# An antibody Fv against a RelE/ParE family toxin

A phenylalanine on an N-terminal strand, offering both an aromatic ring and a backbone open to hydrogen bonding, marked this site on the type II toxin-antitoxin system RelE/ParE family toxin of Mobiluncus mulieris. All structures were modelled, and every effect came from comparing predicted interfaces, not from measurement.

Target sequence: MSWEIIFSDEVAAWYQGLDLKTMNKADAVLSLLAEKGNQLRMPHSKALGSGLYELRFDANRVSHRITYVFEPVAKVITLTAFRKQRQNERQEIERARRVQERYLRAREEGKRDD

Starting Fv: VH: QVQLVQSGAEVKKPGSSVKVSCKASGGFFKILPTSWVRQAPGQGLEWMGWIIPNSGKTNYAQKFQGRVIITADESSNTAYMELNSLKSEDTAVYYCAKMLKIFPDPSGDWGSRLFFIWGQGTMVTVSS VL: DIVLTQTPLSLPVSLGDQASISCRSSQSLVYSNGNDLLHWYLQKPGQSPKLLIYKASNRASGVPDRFSGSGSGTDFTLKISRVEAEDLGVYFCSQDTYDYEFTFGAGTKLELK

Computed backbone of the complex, before any changes:
Amino acid sequence: MSWEIIFSDEVAAWYQGLDLKTMNKADAVLSLLAEKGNQLRMPHSKALGSGLYELRFDANRVSHRITYVFEPVAKVITLTAFRKQRQNERQEIERARRVQERYLRAREEGKRDD
Amino acid sequence: QVQLVQSGAEVKKPGSSVKVSCKASGGFFKILPTSWVRQAPGQGLEWMGWIIPNSGKTNYAQKFQGRVIITADESSNTAYMELNSLKSEDTAVYYCAKMLKIFPDPSGDWGSRLFFIWGQGTMVTVSS
Amino acid sequence: DIVLTQTPLSLPVSLGDQASISCRSSQSLVYSNGNDLLHWYLQKPGQSPKLLIYKASNRASGVPDRFSGSGSGTDFTLKISRVEAEDLGVYFCSQDTYDYEFTFGAGTKLELK
Repeated sequence: MSWEIIFSDEVAAWYQGLDLKTMNKADAVLSLLAEKGNQLRMPHSKALGSGLYELRFDANRVSHRITYVFEPVAKVITLTAFRKQRQNERQEIERARRVQERYLRAREEGKRDD
Repeated sequence: QVQLVQSGAEVKKPGSSVKVSCKASGGFFKILPTSWVRQAPGQGLEWMGWIIPNSGKTNYAQKFQGRVIITADESSNTAYMELNSLKSEDTAVYYCAKMLKIFPDPSGDWGSRLFFIWGQGTMVTVSS
Repeated sequence: DIVLTQTPLSLPVSLGDQASISCRSSQSLVYSNGNDLLHWYLQKPGQSPKLLIYKASNRASGVPDRFSGSGSGTDFTLKISRVEAEDLGVYFCSQDTYDYEFTFGAGTKLELK
């Protein structure tokens, strides 16, 4: 089964700005996520609780994270992208949860920006 | 930098067919849709259809339904567009382009779809 | 189909001028979430199109802030606050609303006087 990868505005802007080497690595892990969906496990994916997940890869000695959620009919909704650093990880995960909450609220209201 | 490299220019007669290739080099190809868009001389852009290479799922513009066939070879990172029953008005530059589908659309069915990487274009001339 | 009408078709400028390009849609481009599904591309001479602005007003990655998009519903404007030589080319608006196929405007050529 193939899962559809849908980019948030943040993740799309981040992806468009990647250098070639980093984009190739991101492509590989995103392709793996599209193939495996909710079966993807460590080291490529980590569950963060409450339906939030992070996709993980290294490129050019930088650890990258893409946070995401699953949606019905085999969809992956990406939320945030960040470079993992020892001191920023908690902040970035908390930020990703706020983005997740905004997304879920918009879905429940039946409108995305209202 | 991801590049989409297209096959060379072609001169065709009315009633024949053309098949244009689009090879992705140094980049991601498989889960992003590849669209075909054409531009007649001195004219605007016209969307023809797209394919998602890893699933083979296609969507064709109604104007080209029945005449266009879009395929992909995942192993070679190449998409193809075949246009049949050529007419003089099919003379155009044909582009391939990679698409991103952008949130926020909670259903995932109707988010923005942007052409963010384009091939160099392939001139197809249809003349008697 | 949704028809996008751009004006002007040709826009002569001097470097440093402000430029303004209009795109008018035959139907509202407002999506159910209030977003306008109107995008802008630039095709520089001898090059393929490149994304500039998406959803009426969001700059794509790497696009300078001298580019701005505005408008809603059926009327949209792309502005360049100070034209530079690298901005010359043909600007296209496009739409991707759910119920209709992708369409593009005929283009506006930004060129030196």

Numbering runs sequentially along each chain. At the start, heavy-chain K101 and F103 in CDR-H3 paired with the backbone of that phenylalanine, target F7. CDR-H1 lay against target D27 and L30, and light-chain K55 formed a salt bridge with target D9. Each design was compared with the baseline, the best one up to that point.

## Light-chain Y31L and Y54E

With these substitutions, predicted binding stayed about level, and the baseline stood. Light-chain position 31 made no steady contact either way. Framework Y54 had packed on target D9, whereas the glutamate put a like charge beside it. The pose shifted, perhaps accommodating the repulsion.

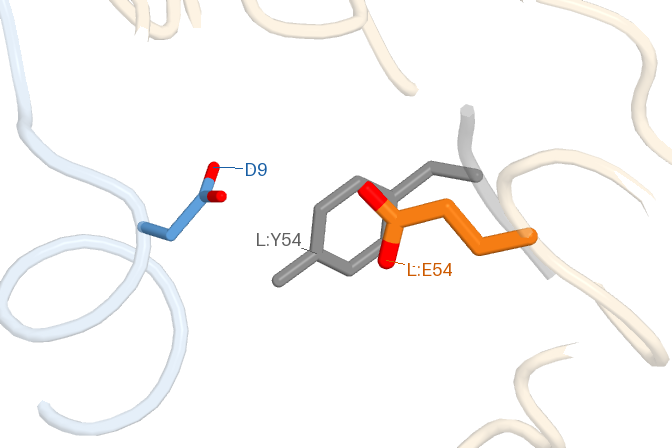
Light-chain Y54E beside target D9, with the old side chain gray, the new one orange and target residues blue. Here and below, any dashes link polar atoms that lie close in one sampled model; the discussion ignores those that don't recur across predictions.

## Heavy-chain L100Q and K101W

Modelling this pair suggested poorer binding, and it was dropped. In CDR-H3, L100 had packed on target F7 and Q16, while K101 had formed a salt bridge with target E4. The variant could not be placed reliably. Putting a polar group against the ring or losing the charge pair could each have been responsible.

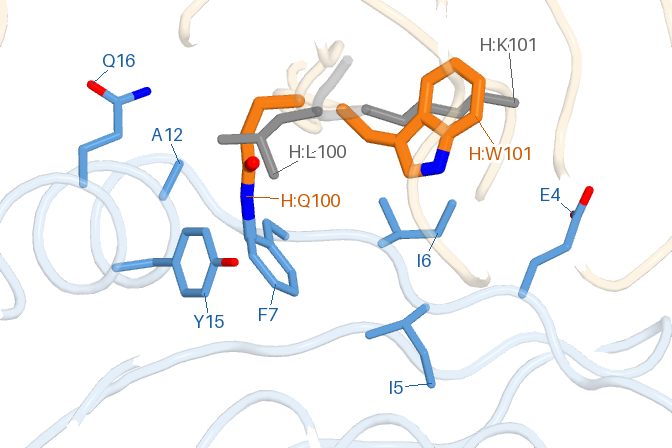
Heavy-chain L100Q and K101W with target E4, F7 and Q16.

## Heavy-chain F28L, N54L, L100M and P106Y

This set was predicted to stabilize the complex and became the baseline. The pose shifted, and L28 in CDR-H1 reached target F7, Y15 and L30 as well as D27, which the phenylalanine had already touched. In CDR-H2, L54 traded a hydrogen bond to target S2 for packing on S2, A34 and E35.

In CDR-H3, M100 kept target F7 and exchanged Q16 for A12, while position 106 moved from target R107 to V99 and Y103. Broader nonpolar packing probably helped, though no substitution could be singled out.

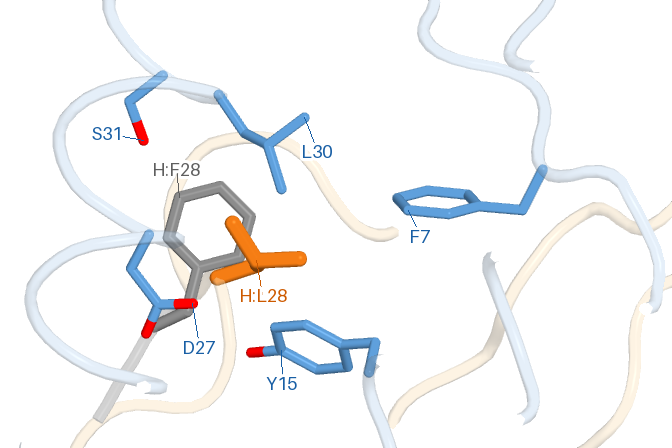
Heavy-chain F28L among target F7, Y15, D27 and L30.

## Heavy-chain G108A and G111V

The modelled interaction benefited, and both CDR-H3 substitutions were kept. The glycines had offered little contact, but A108 packed on target I77 and Y103, and V111 on target I6. Heavy-chain W110 lost its contacts with target E71, I77 and R107. Small nonpolar side chains plausibly covered this greasy surface better and may have stiffened the loop.

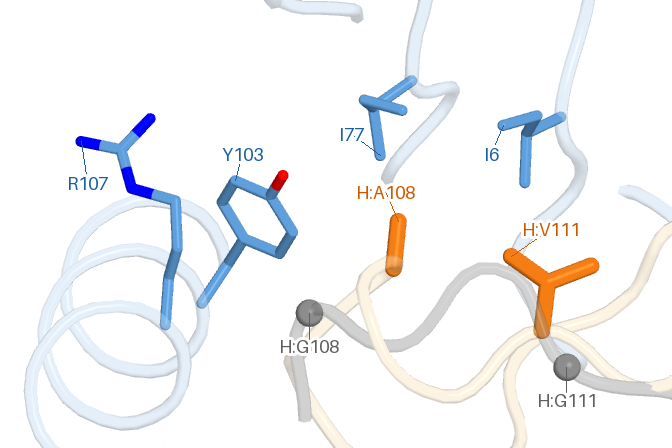
Heavy-chain G108A and G111V with target I6, I77 and Y103.

## Heavy-chain G27A, K30R, L54Y and A108S

Predicted binding dropped, so the baseline stayed. The backbone hydrogen bond from heavy-chain position 27 switched from target Y15 to N24. R30, like the lysine, only grazed target S31, and Y54 added target S2 to its contact with E35. S108 made a backbone hydrogen bond to target K75 but gave up the alanine's packing on I77 and Y103, one possible cost among these changes.

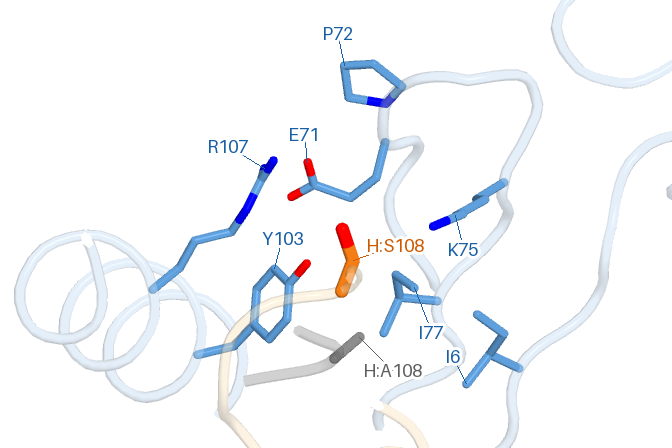
Heavy-chain A108S near target K75, I77 and Y103.

## Heavy-chain L28F, Y106P, A108G and V111G

Restoring these starting residues pointed to weaker predicted binding, and they were discarded. F28 actually touched more of the target than the leucine had. However, P106 left target Y103 for A106 and R107, and the glycines lost hold of target I6, I77 and Y103. Heavy-chain W110 picked up target I6 and K75, but the CDR-H3 losses seemed to outweigh the gains.

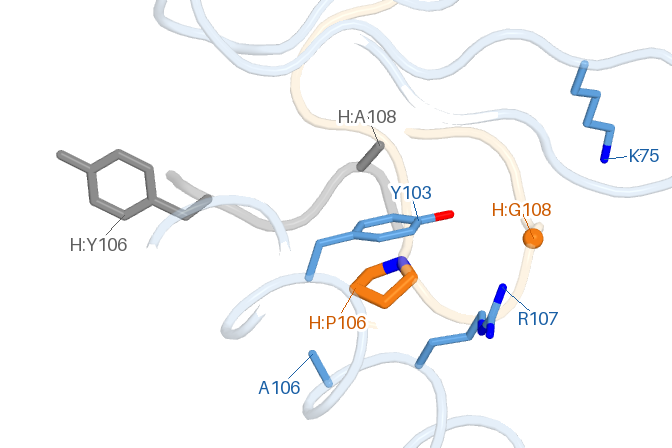
Heavy-chain Y106P and A108G near target Y103, A106 and R107, with the old binder laid onto the new pose.

## Heavy-chain A108L and light-chain Y54F

The pair was predicted to destabilize the complex severely and was set aside. No trustworthy pose emerged. Leucine may have been too large for the alanine's place against target I77 and Y103. Phenylalanine also removed the hydroxyl of light-chain Y54, which by now hydrogen-bonded to target D9, so the blame could not be assigned.

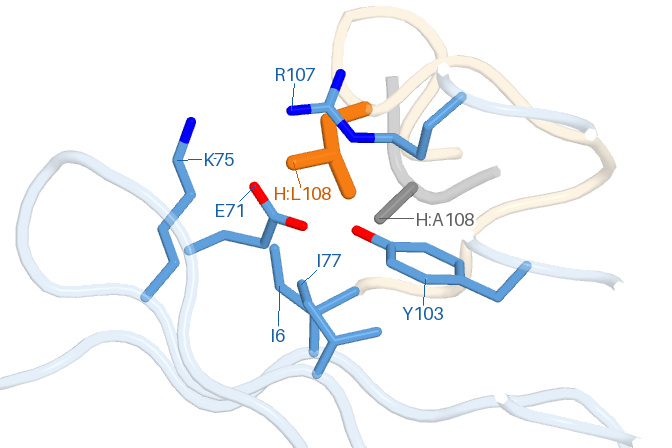
Heavy-chain A108L with target I77 and Y103.

## Heavy-chain P104V and light-chain N33Y

The computed interaction was essentially unaffected, and the baseline remained. Heavy-chain P104 had only brushed target D9, and light-chain N33 target A106. Neither replacement made steady contact, consistent with peripheral positions.

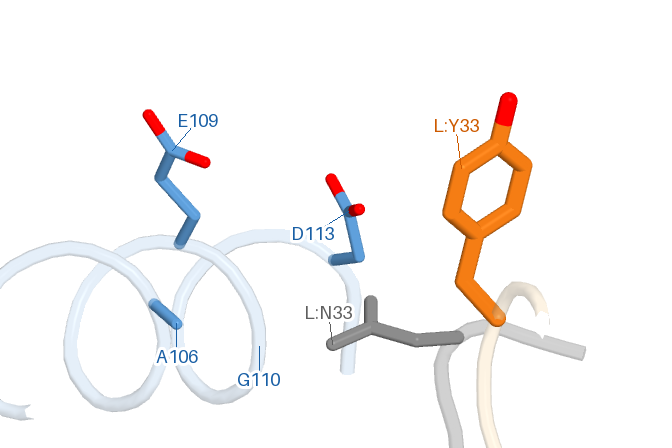
Light-chain N33Y near target A106 and E109.

## Heavy-chain K30E, L54W, Y106P and S107D

Predicted binding fell sharply, and none was retained. The model gave no dependable pose. In the baseline, K30 had skimmed target S31, L54 had packed on target E35, Y106 on target Y103, and S107 on target A106. Losing the tyrosine again was a suspect, as were the added bulk and the new negative charges near acidic parts of the target.

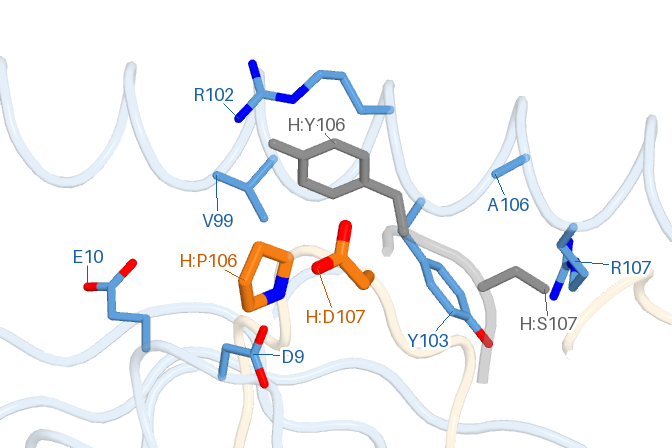
Heavy-chain Y106P and S107D near target Y103, A106 and R107, with the variant laid onto the earlier design's pose.

## Heavy-chain P104S and light-chain Y31L

The comparison suggested better binding in the model, making this the baseline. Heavy-chain S104 lost the proline's marginal touch on target D9, and light-chain position 31 still had no steady partner. The contacts did not explain the gain.

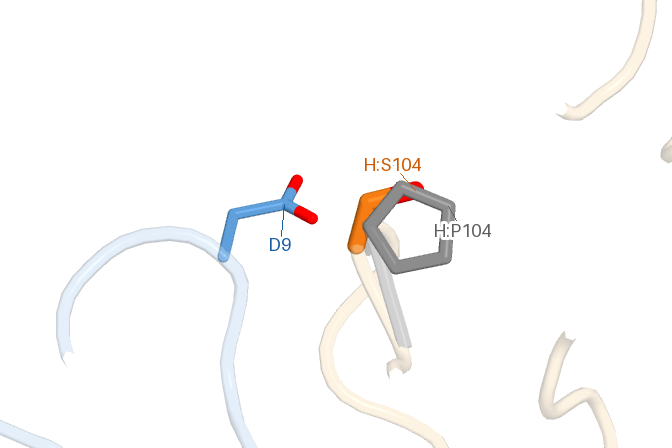
Heavy-chain P104S near target D9.

## Heavy-chain P33A and L114I with light-chain L37N

These substitutions stabilized the predicted complex and were carried forward. None of the old residues had made steady contact, and of the new ones only heavy-chain I114 came within reach of the target, grazing Q16. Elsewhere, heavy-chain F116 gained packing on target Y15, and light-chain S61 on target Q16, suggesting an indirect improvement in fit against that helix.

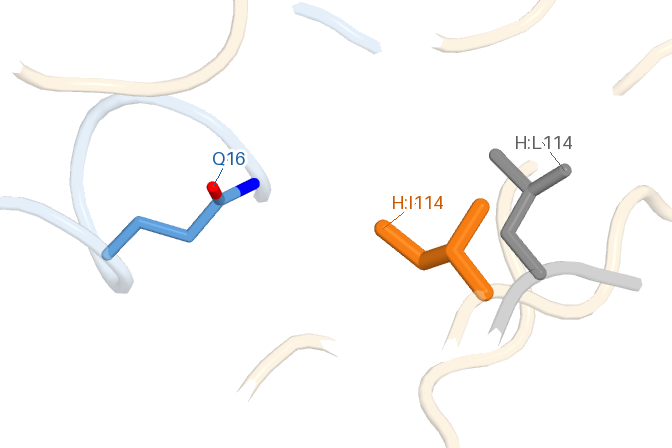
Heavy-chain L114I beside target Q16.

## Heavy-chain F103Y and light-chain V30L

The modelled interaction hardly changed, and neither was adopted. The new heavy-chain tyrosine kept the backbone pairing with target F7 and the packing on target Y103. It added packing on target I6, F7, S8 and I77, and hydrogen bonds to the backbones of target D9 and T78. Heavy-chain Y106 lost target R107, however, and A108 exchanged target K75 for I77, perhaps offsetting the gains. Light-chain position 30 still lacked steady contact.

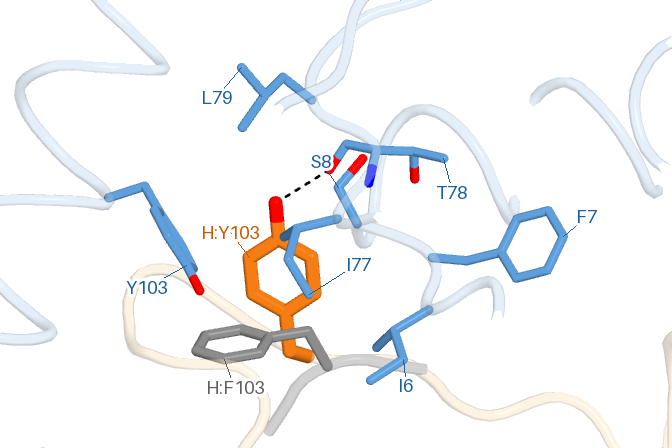
Heavy-chain F103Y among target I6, F7, I77, T78 and Y103.

## Heavy-chain K30H and light-chain S61T

Predicted binding held roughly steady, leaving the baseline in place. Heavy-chain K30 had by now formed a salt bridge with target E35, whereas histidine merely brushed target D27 and S31. Light-chain T61 kept the packing on target Q16 and added hydrogen bonds involving backbone atoms at A13 and Q16. Loss and gain may have cancelled.

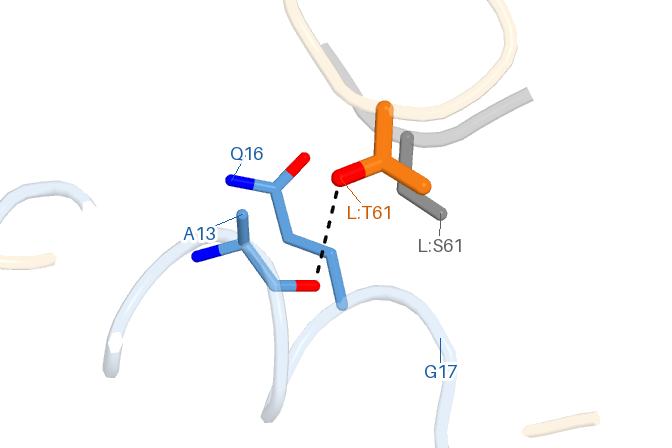
Light-chain S61T with target A13, Q16 and G17.

## Heavy-chain I52N and F116I

Modelling indicated better binding, and both were kept. Position 52 in CDR-H2 made no steady contact before or after, while position 116 in CDR-H3 moved from target Y15 to Q16. Heavy-chain I102 gained target F7, but L28 lost target Y15 and its backbone bond to D27, A108 lost target K75, and framework E74 approached the like charge of target E35. This mixed ledger did not clearly account for the improvement.

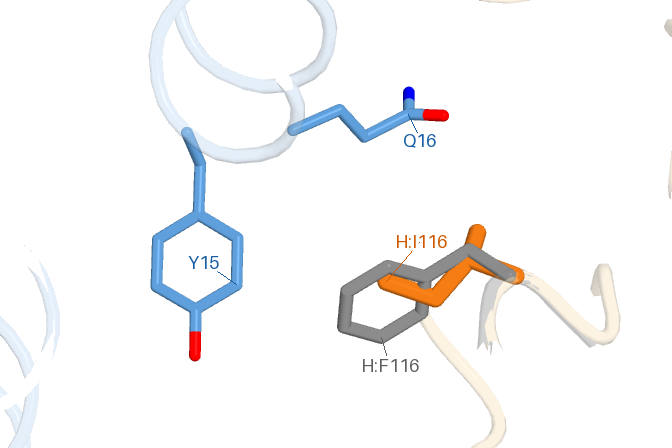
Heavy-chain F116I with target Y15 and Q16.

## What the target wants

That last design was the best overall, with a confidently modelled interface and far better predicted binding than the start.

Final Fv: VH: QVQLVQSGAEVKKPGSSVKVSCKASGGLFKILATSWVRQAPGQGLEWMGWINPLSGKTNYAQKFQGRVIITADESSNTAYMELNSLKSEDTAVYYCAKMMKIFSDYSADWVSRIFIIWGQGTMVTVSS VL: DIVLTQTPLSLPVSLGDQASISCRSSQSLVLSNGNDNLHWYLQKPGQSPKLLIYKASNRASGVPDRFSGSGSGTDFTLKISRVEAEDLGVYFCSQDTYDYEFTFGAGTKLELK

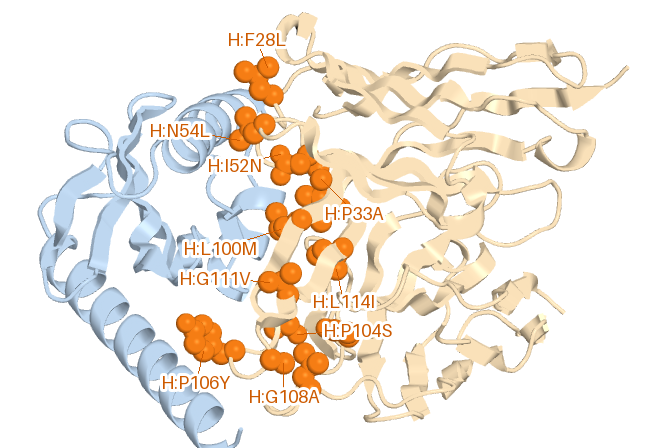
The whole final complex, with the target pale blue, the binder pale orange and side chains that differ from the start as orange spheres.

The predictions favored a CDR-H3 paired with the backbone of target F7 through heavy-chain positions 101 and 103, with nonpolar side chains at 100 and 102 covering target F7 and A12. Lysines at heavy-chain 101 and light-chain 55 complemented target E4 and D9. The favored designs set aromatic rings at heavy-chain 103 and 106 against target Y103, valine at 111 against target I6, and alanine at 108, although its contacts did not persist. Hydrophobic heavy-chain residues at 29, 31, 32 and 116 covered target M23, L30, Y15 and Q16.

The predictions disfavored designs that put glutamine and tryptophan at heavy-chain 100 and 101, returned proline to 106, or replaced the alanine at 108 with serine, glycine or leucine. Each of those changes came with others, so these remained cautions about combinations, not verdicts on single residues.